Researcher: The site on this target, a DUF4242 domain-containing protein from Burkholderiales, mixes nonpolar side chains with amides and charges across helix, strand and loop. How does a nanobody cover the greasy parts while satisfying the polar groups beside them?

The target sequence is MAQQRFVIEREIPGASQMSAEQLRDASRKSNAVLKSMGTDIQWVQSYVAGDKIYCVYNATSESLIREHAQKSGFPANRITPVAAMLDPTTAFNSK

The starting nanobody is QVQLQESGGGLVQAGGSLRLSCAASGNSSSFNVVGWYRQAPGKEREFVAAITSKGKTYYADSVKGRFTISRDNAKNTVYLQMNSLKPEDTAVYYCASAYGVYWGQGTQVTVSS

Backbone model:
């Protein structure tokens, strides 16, 4: 099945004041949950900004994103499929 | 490792008050941000309040002006003073560190009308 990319917004008051230890522990928990869920979901990257964590995942369905959130105990306040990815080289696409 | 223990829940009449405590063991940097969450039967767990190591506080709109979060860094303890309680405040209240990596076992708060 084809994987899609998703942006997950997690509302976490005080997110930008979490210590390196708190962020490490959250990452370890996320990785442990993902290991139990198999290859249909992958964590790509996350950005801690303001009072949110913006997470980027690949998954075959949105329901896997919600299952990961439930198992981790992390909020998943908004889950949005990615329509396109842009970078500076996009300006030079001939298609 | 961080261990969290809540206490102070109970049964109270509407308009009453309770004070919840969250005692923590572990590295003090694990408590830079500590929060209270609650879950009512059949509903998703929701944010109530959080406090940073510098004392900045955050509240859900539904509890602003009624609940006060505070901390005692010497005791590694965070408190939630709940005043003017309403039946809709009935829930299991959880203390959390690292926004849900470490959870307490929960303490029941029941507000009768």
């Amino acid at each position: 099945m084809a994987q899609q990319r998703f942006v997950i917004e997690r509302e976490i008051p005080g997110a930008s004041q979490m210590s390196a230890e708190q962020l490490r522990d959250a990452s370890r928990k996320s990785n442990a949950v993902l290991k139990s869920m198999g290859t249909d979901i992958q964590w790509v990257q996350s950005y801690v900004a303001g009072d949110k964590i913006y997470c980027v995942y690949n998954a075959t369905s949105e329901s896997l994103i919600r299952e990961h959130a439930q198992k981790s105990g992390f909020p998943a306040n908004r889950i949005t499929p990615v329509a396109a990815m842009l970078d500076p080289t996009t300006a030079f696409n001939s298609k | 490792q961080v261990q969290l223990q809540e206490s102070g829940g109970g049964l109270v009449q509407a308009g009453g008050s309770l004070r919840l405590s969250c005692a923590a063991s572990g590295n003090s940097s694990s408590f830079n941000v500590v929060g209270w969450y609650r879950q009512a039967p059949g509903k998703e767990r929701e944010f109530v309040a959080a406090i940073t190591s510098k004392g900045k506080t955050y509240y859900a709109d539904s509890v602003k002006g009624r609940f006060t979060i505070s901390r005692d860094n010497a005791k590694n303890t965070v408190y939630l003073q709940m005043n003017s309680l309403k039946p809709e405040d009935t829930a299991v209240y959880y203390c959390a560190s690292a926004y849900g990596v470490y959870w307490g076992q929960g303490t029941q708060v029941t507000v009768s009308s």

Modeller: All structures and binding effects here are computed from modelled interfaces, not measured. Numbering is sequential along each chain, with no antibody scheme. The binder's CDR1 lies along target residues 14 to 22, CDR2 and framework F47 meet the loop around target P13, and CDR3 reaches a nonpolar patch beside target D25 and K29. This design is the first baseline.

Researcher: Does the N27→R, Y58→K variant show enhanced affinity over the baseline?

Modeller: No, predicted affinity is greatly diminished. Binder N27 rests against target E21, and Y58 covers target P13, G14 and D51. Both new cations might seem suited to those acids, but the variant has no reliable pose. Losing the flat ring against the loop is one possible cause.

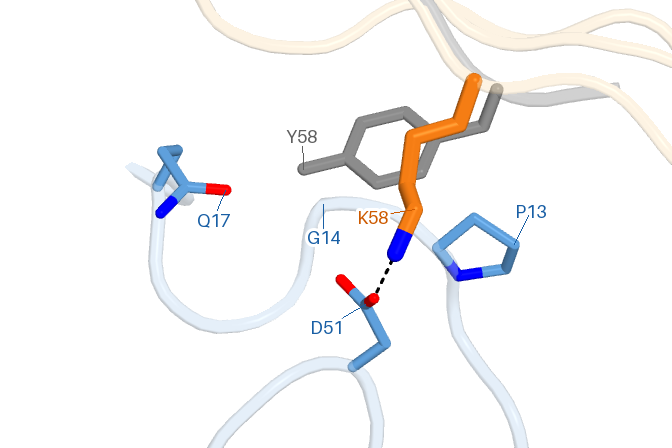
Y58→K near target P13, G14, Q17 and D51, with the old side chain gray, the new one orange and target residues blue. Throughout, dashed lines are the polar contacts of just the one model drawn; the discussion ignores those that don't recur across predictions.

Researcher: What about S29→L with T52→H? Worth it?

Modeller: Probably not; binding is predicted to fall sharply. Binder S29 hydrogen-bonds to target E21 and, through its backbone, to S19, while T52 touches target Q17. Leucine lacks the hydroxyl and both replacements are bulkier, but with no dependable pose, neither can be singled out.

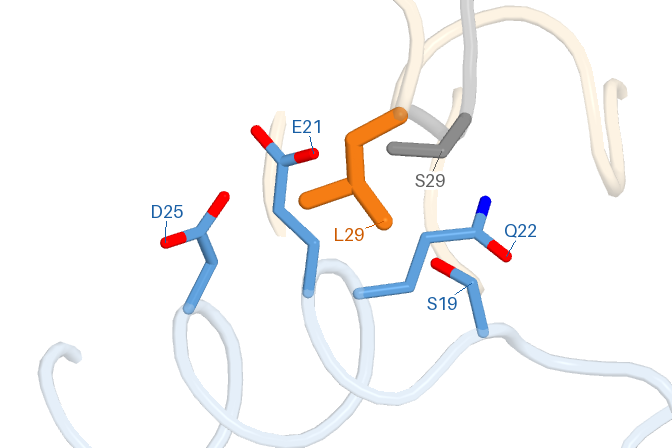
S29→L, laid onto the earlier design's pose, near target S19, E21, Q22 and D25.

Researcher: Does the F31→W, T52→S variant bind less or more avidly?

Modeller: Less avidly, by prediction. Binder F31 only grazes target Q22, and T52 lies against target Q17. The substitutions enlarge a ring and remove a methyl group, but the resulting pose is too uncertain for contacts to explain the loss.

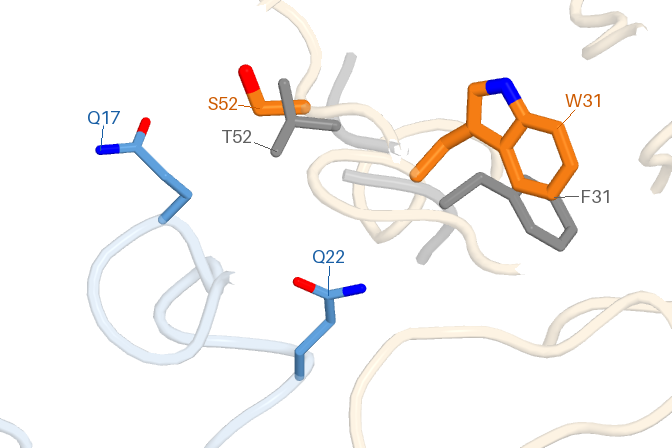
T52→S and F31→W with target Q17 and Q22.

Researcher: Should V33→S bind worse than the baseline?

Modeller: Yes, much worse in the prediction. Binder V33 nestles against target G14, Q17 and M18, and its backbone bonds to Q22. No clear pose emerges with serine. It could still offer that backbone bond, so I infer that valine's nonpolar bulk is what matters.

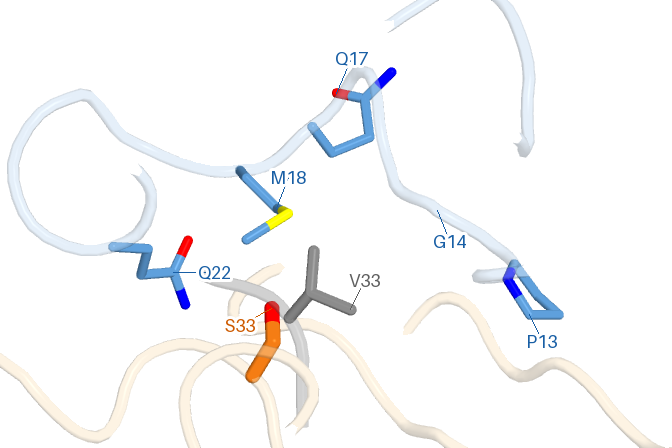
V33→S among target P13, G14, Q17, M18 and Q22.

Researcher: With Y99→F, would the binder hold on more firmly?

Modeller: Yes, it is expected to hold more firmly. Either ring at this CDR3 position touches target I12, M18, A26, I53 and F74. Those neighbours are all nonpolar, so removing the hydroxyl probably spares the cost of burying a polar group. F99 joins the baseline.

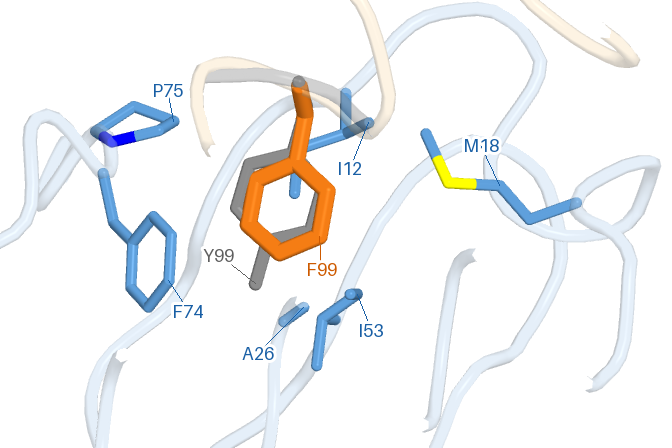
Y99→F beside target I12, M18, A26, I53, F74 and P75.

Researcher: Is binding gained or reduced with N27→T and S30→D?

Modeller: Reduced, according to the model. Binder T27 gains a hydrogen bond to target E21, but position 30 loses its own. D30 keeps the backbone bond to target Q22 while placing a negative charge near E21 and D25, so repulsion is a likely cause. Binder V101 also loses touch with target F74.

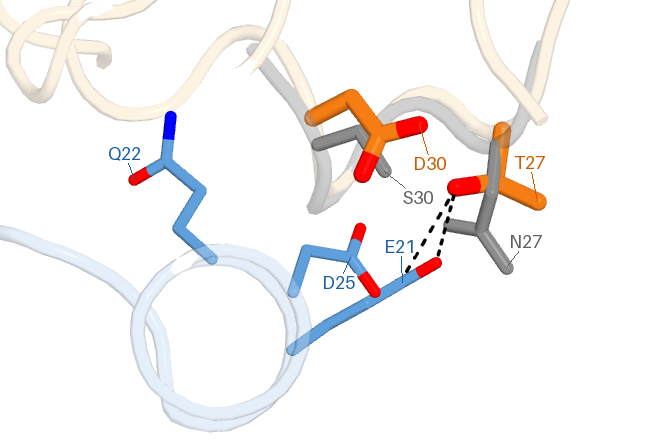
S30→D and N27→T near target E21, Q22 and D25.

Researcher: Does A98→P with F99→M enhance affinity?

Modeller: Yes, predicted affinity is greatly enhanced. Binder A98 touches target Q22, whereas P98 lies against I12 and M18. M99 gives up M18 but keeps the other nonpolar contacts. Binder N32 gains a backbone bond to target Q22 and Y58 a hydrogen bond to D51, though V101 leaves A26 and F74. Proline may stiffen the loop while flexible methionine adapts to the pocket, but their shares cannot be separated. Both enter the baseline.

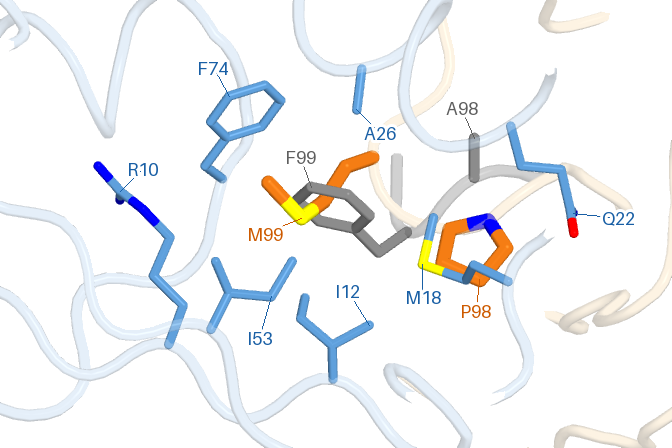
F99→M and A98→P with target R10, I12, M18, Q22, A26, I53 and F74.

Researcher: Is N32→D with S97→N worth making?

Modeller: Probably not; a large fall in binding is predicted. Binder N32 bonds to the backbone of target Q17 and, through its own backbone, to Q22. D32 keeps only a contact with target S19, perhaps because aspartate cannot donate a hydrogen bond as the amide can. Binder S97's bond to Q22 also goes, with N97 hardly touching it.

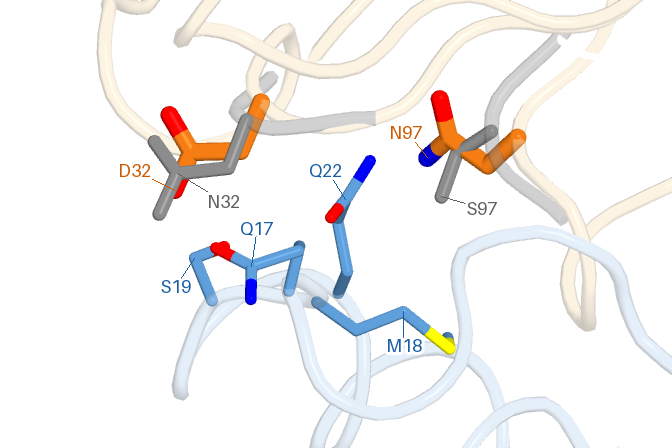
N32→D and S97→N near target Q17, M18, S19 and Q22.

Researcher: Does the G100→E, V101→P variant bind less or more avidly?

Modeller: The model says less avidly. Binder G100's backbone bonds to target K29, but E100 makes no lasting contact, despite its complementary charge. P101 still touches K29 but loses valine's packing and backbone bond with target D25, consistent with proline having no backbone NH to donate.

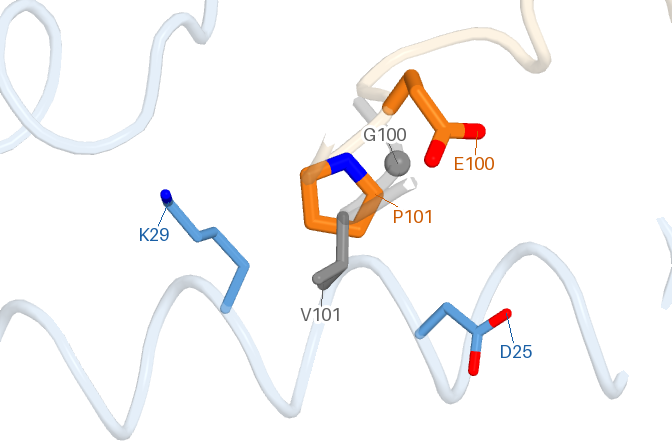
V101→P and G100→E beside target D25 and K29.

Researcher: Should N32→Y with Y58→F bind worse than the baseline?

Modeller: Yes, it is predicted to bind worse. Binder Y32 touches target S19 but loses the bonds to Q17 and Q22. F58 still covers the target loop, without the hydroxyl that bonds to D51. Binder S97's bond to Q22 and P98's contact with I12 also go. These losses seem to outweigh gains elsewhere, including a bond from binder T52 to Q17.

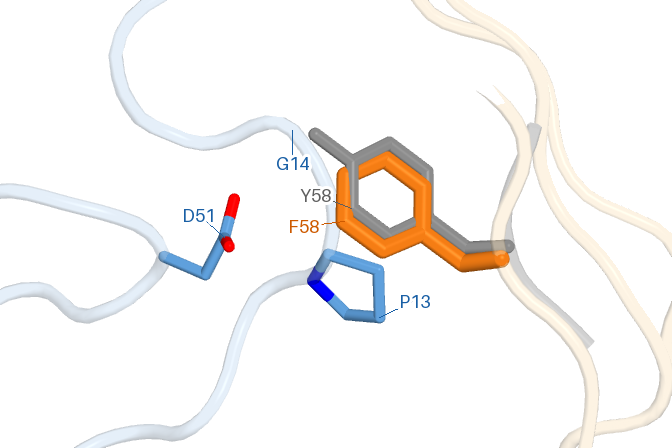
Y58→F against target P13, G14 and D51.

Researcher: Would M99→N with Y102→L hold the target more firmly?

Modeller: No, far less firmly in the model. Binder N99 keeps target I12 and F74 but loses A26 and I53, and a short polar amide probably suits this greasy pocket poorly. Binder Y102 leans on target D25, whereas L102 finds no steady partner. Binder S97's bond to Q22 disappears too.

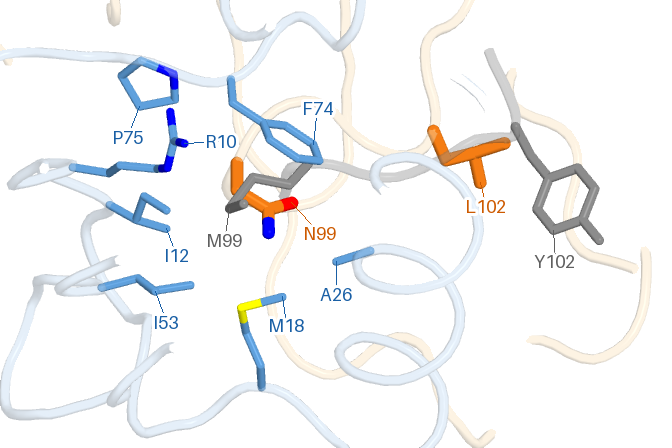
M99→N and Y102→L with target R10, I12, M18, A26, I53, F74 and P75.

Researcher: Is binding gained or reduced with N32→Y and G100→S?

Modeller: Sharply reduced, as computed. Binder Y32 again lacks the bonds to target Q17 and Q22, and S100 loses the one to K29. Binder S30's bond to E21 and V101's packing on D25 also go. Both replacements tried for G100 lose the K29 bond, suggesting that it needs a backbone shape that glycine adopts most easily.

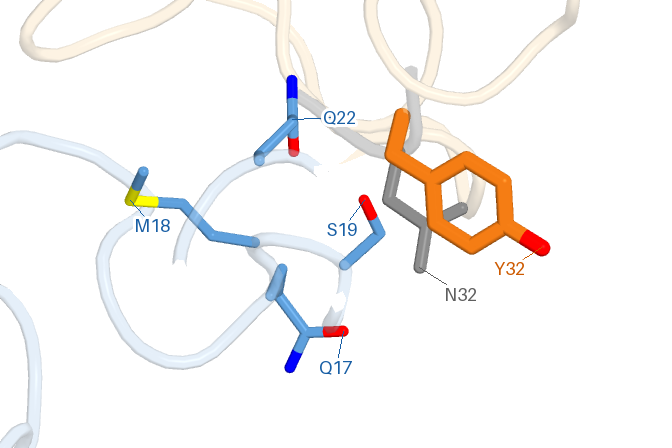
N32→Y near target Q17, M18, S19 and Q22.

Researcher: Does S30→K with Y58→D enhance affinity?

Modeller: No, expected affinity is much diminished. Binder K30 touches target E21 and makes a backbone bond to S19, but loses serine's bond to E21 and forms no salt bridge. D58 keeps target P13 while losing G14 and D51. A new salt bridge from binder K56 to D51 apparently cannot compensate.

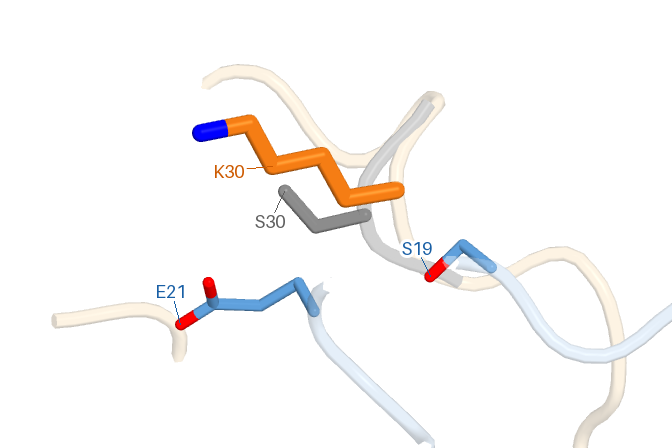
S30→K beside target S19 and E21.

Researcher: And S29→G with Y58→P, is that worthwhile?

Modeller: Probably not; predicted binding drops steeply. Binder S29 only brushes target S19 in this baseline, and G29 has no stable contact. P58 touches only P13, losing tyrosine's reach to G14 and D51. The K56 salt bridge reappears, but binder S30, N32 and S97 each lose a hydrogen bond, suggesting that the disturbance spreads across the interface.

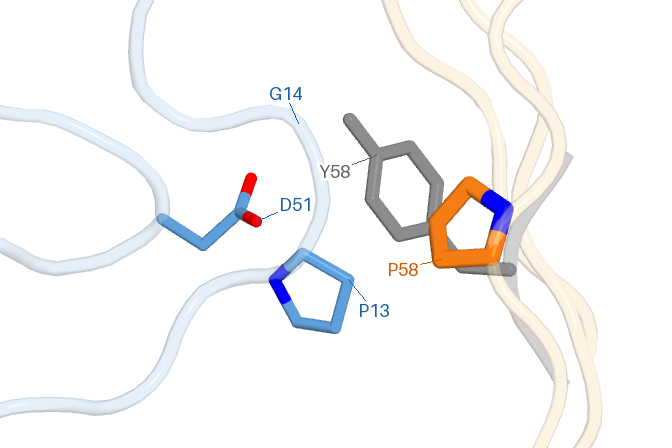
Y58→P near target P13, G14 and D51.

Researcher: Does the M99→I variant bind less or more avidly?

Modeller: Much less avidly, the prediction says. Binder I99 gains target M18 but no longer reaches I53. Binder P98 loses I12, and N32 and S97 lose their bonds to Q22. Both side chains are nonpolar, so shape is the likely issue: isoleucine branches near the backbone and may shift the loop.

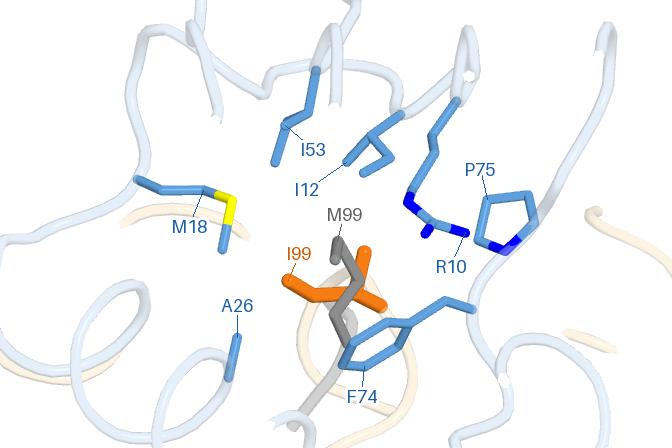
M99→I among target R10, I12, M18, A26, I53, F74 and P75.

Researcher: Should F31→Y with V101→S bind worse than the baseline?

Modeller: No, it is predicted to bind better. Either ring at binder position 31 only skims target Q22. S101 gives up valine's packing on target D25 and K29, keeps the backbone bond to D25 and adds a side-chain bond to it. That plausibly explains the gain, though neither substitution appears alone. Both are carried forward.

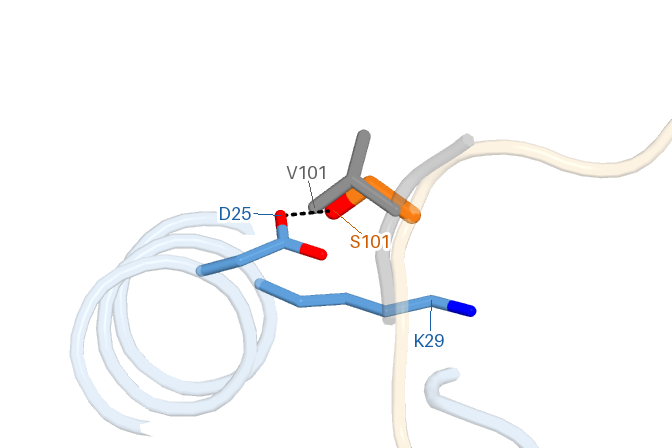
V101→S beside target D25 and K29.

Researcher: Which design is best overall?

Modeller: That variant, which carries F31→Y, A98→P, Y99→M and V101→S relative to the start. It has a confidently modelled interface and far better predicted binding.

Its sequence is QVQLQESGGGLVQAGGSLRLSCAASGNSSSYNVVGWYRQAPGKEREFVAAITSKGKTYYADSVKGRFTISRDNAKNTVYLQMNSLKPEDTAVYYCASPMGSYWGQGTQVTVSS

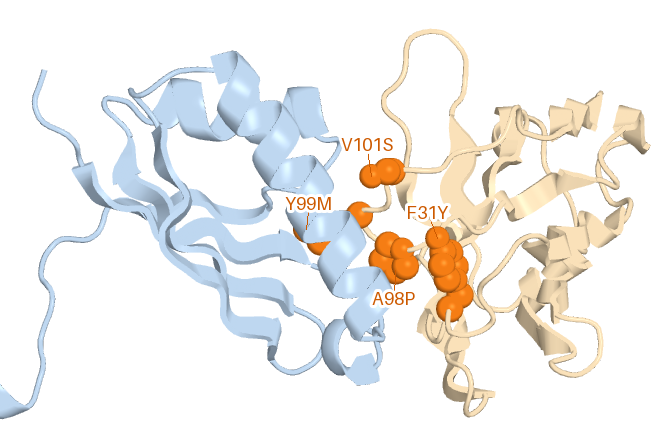
The final complex, with the target pale blue, the binder pale orange and side chains that differ from the start as orange spheres.

Researcher: So what does this target want from a binder?

Modeller: The predictions favor nonpolar side chains of the right shape, ringed by neutral hydrogen-bonding groups. Binder P98 and M99 together cover target I12, M18, A26, I53 and F74, while V33 packs against G14, Q17 and M18. Binder Y58 supplies a ring for the P13 loop and a hydroxyl for D51.

Around that core, they favor binder S30 for target E21, N32 for Q17 and Q22, S97 for Q22, G100 for K29, and S101 and Y102 for D25, though most of these preferences rest on paired substitutions. They argue against serine at 33, polar or beta-branched side chains at 99, an acid at 30, and giving up hydrogen bonds in the hope that an opposite charge will replace them.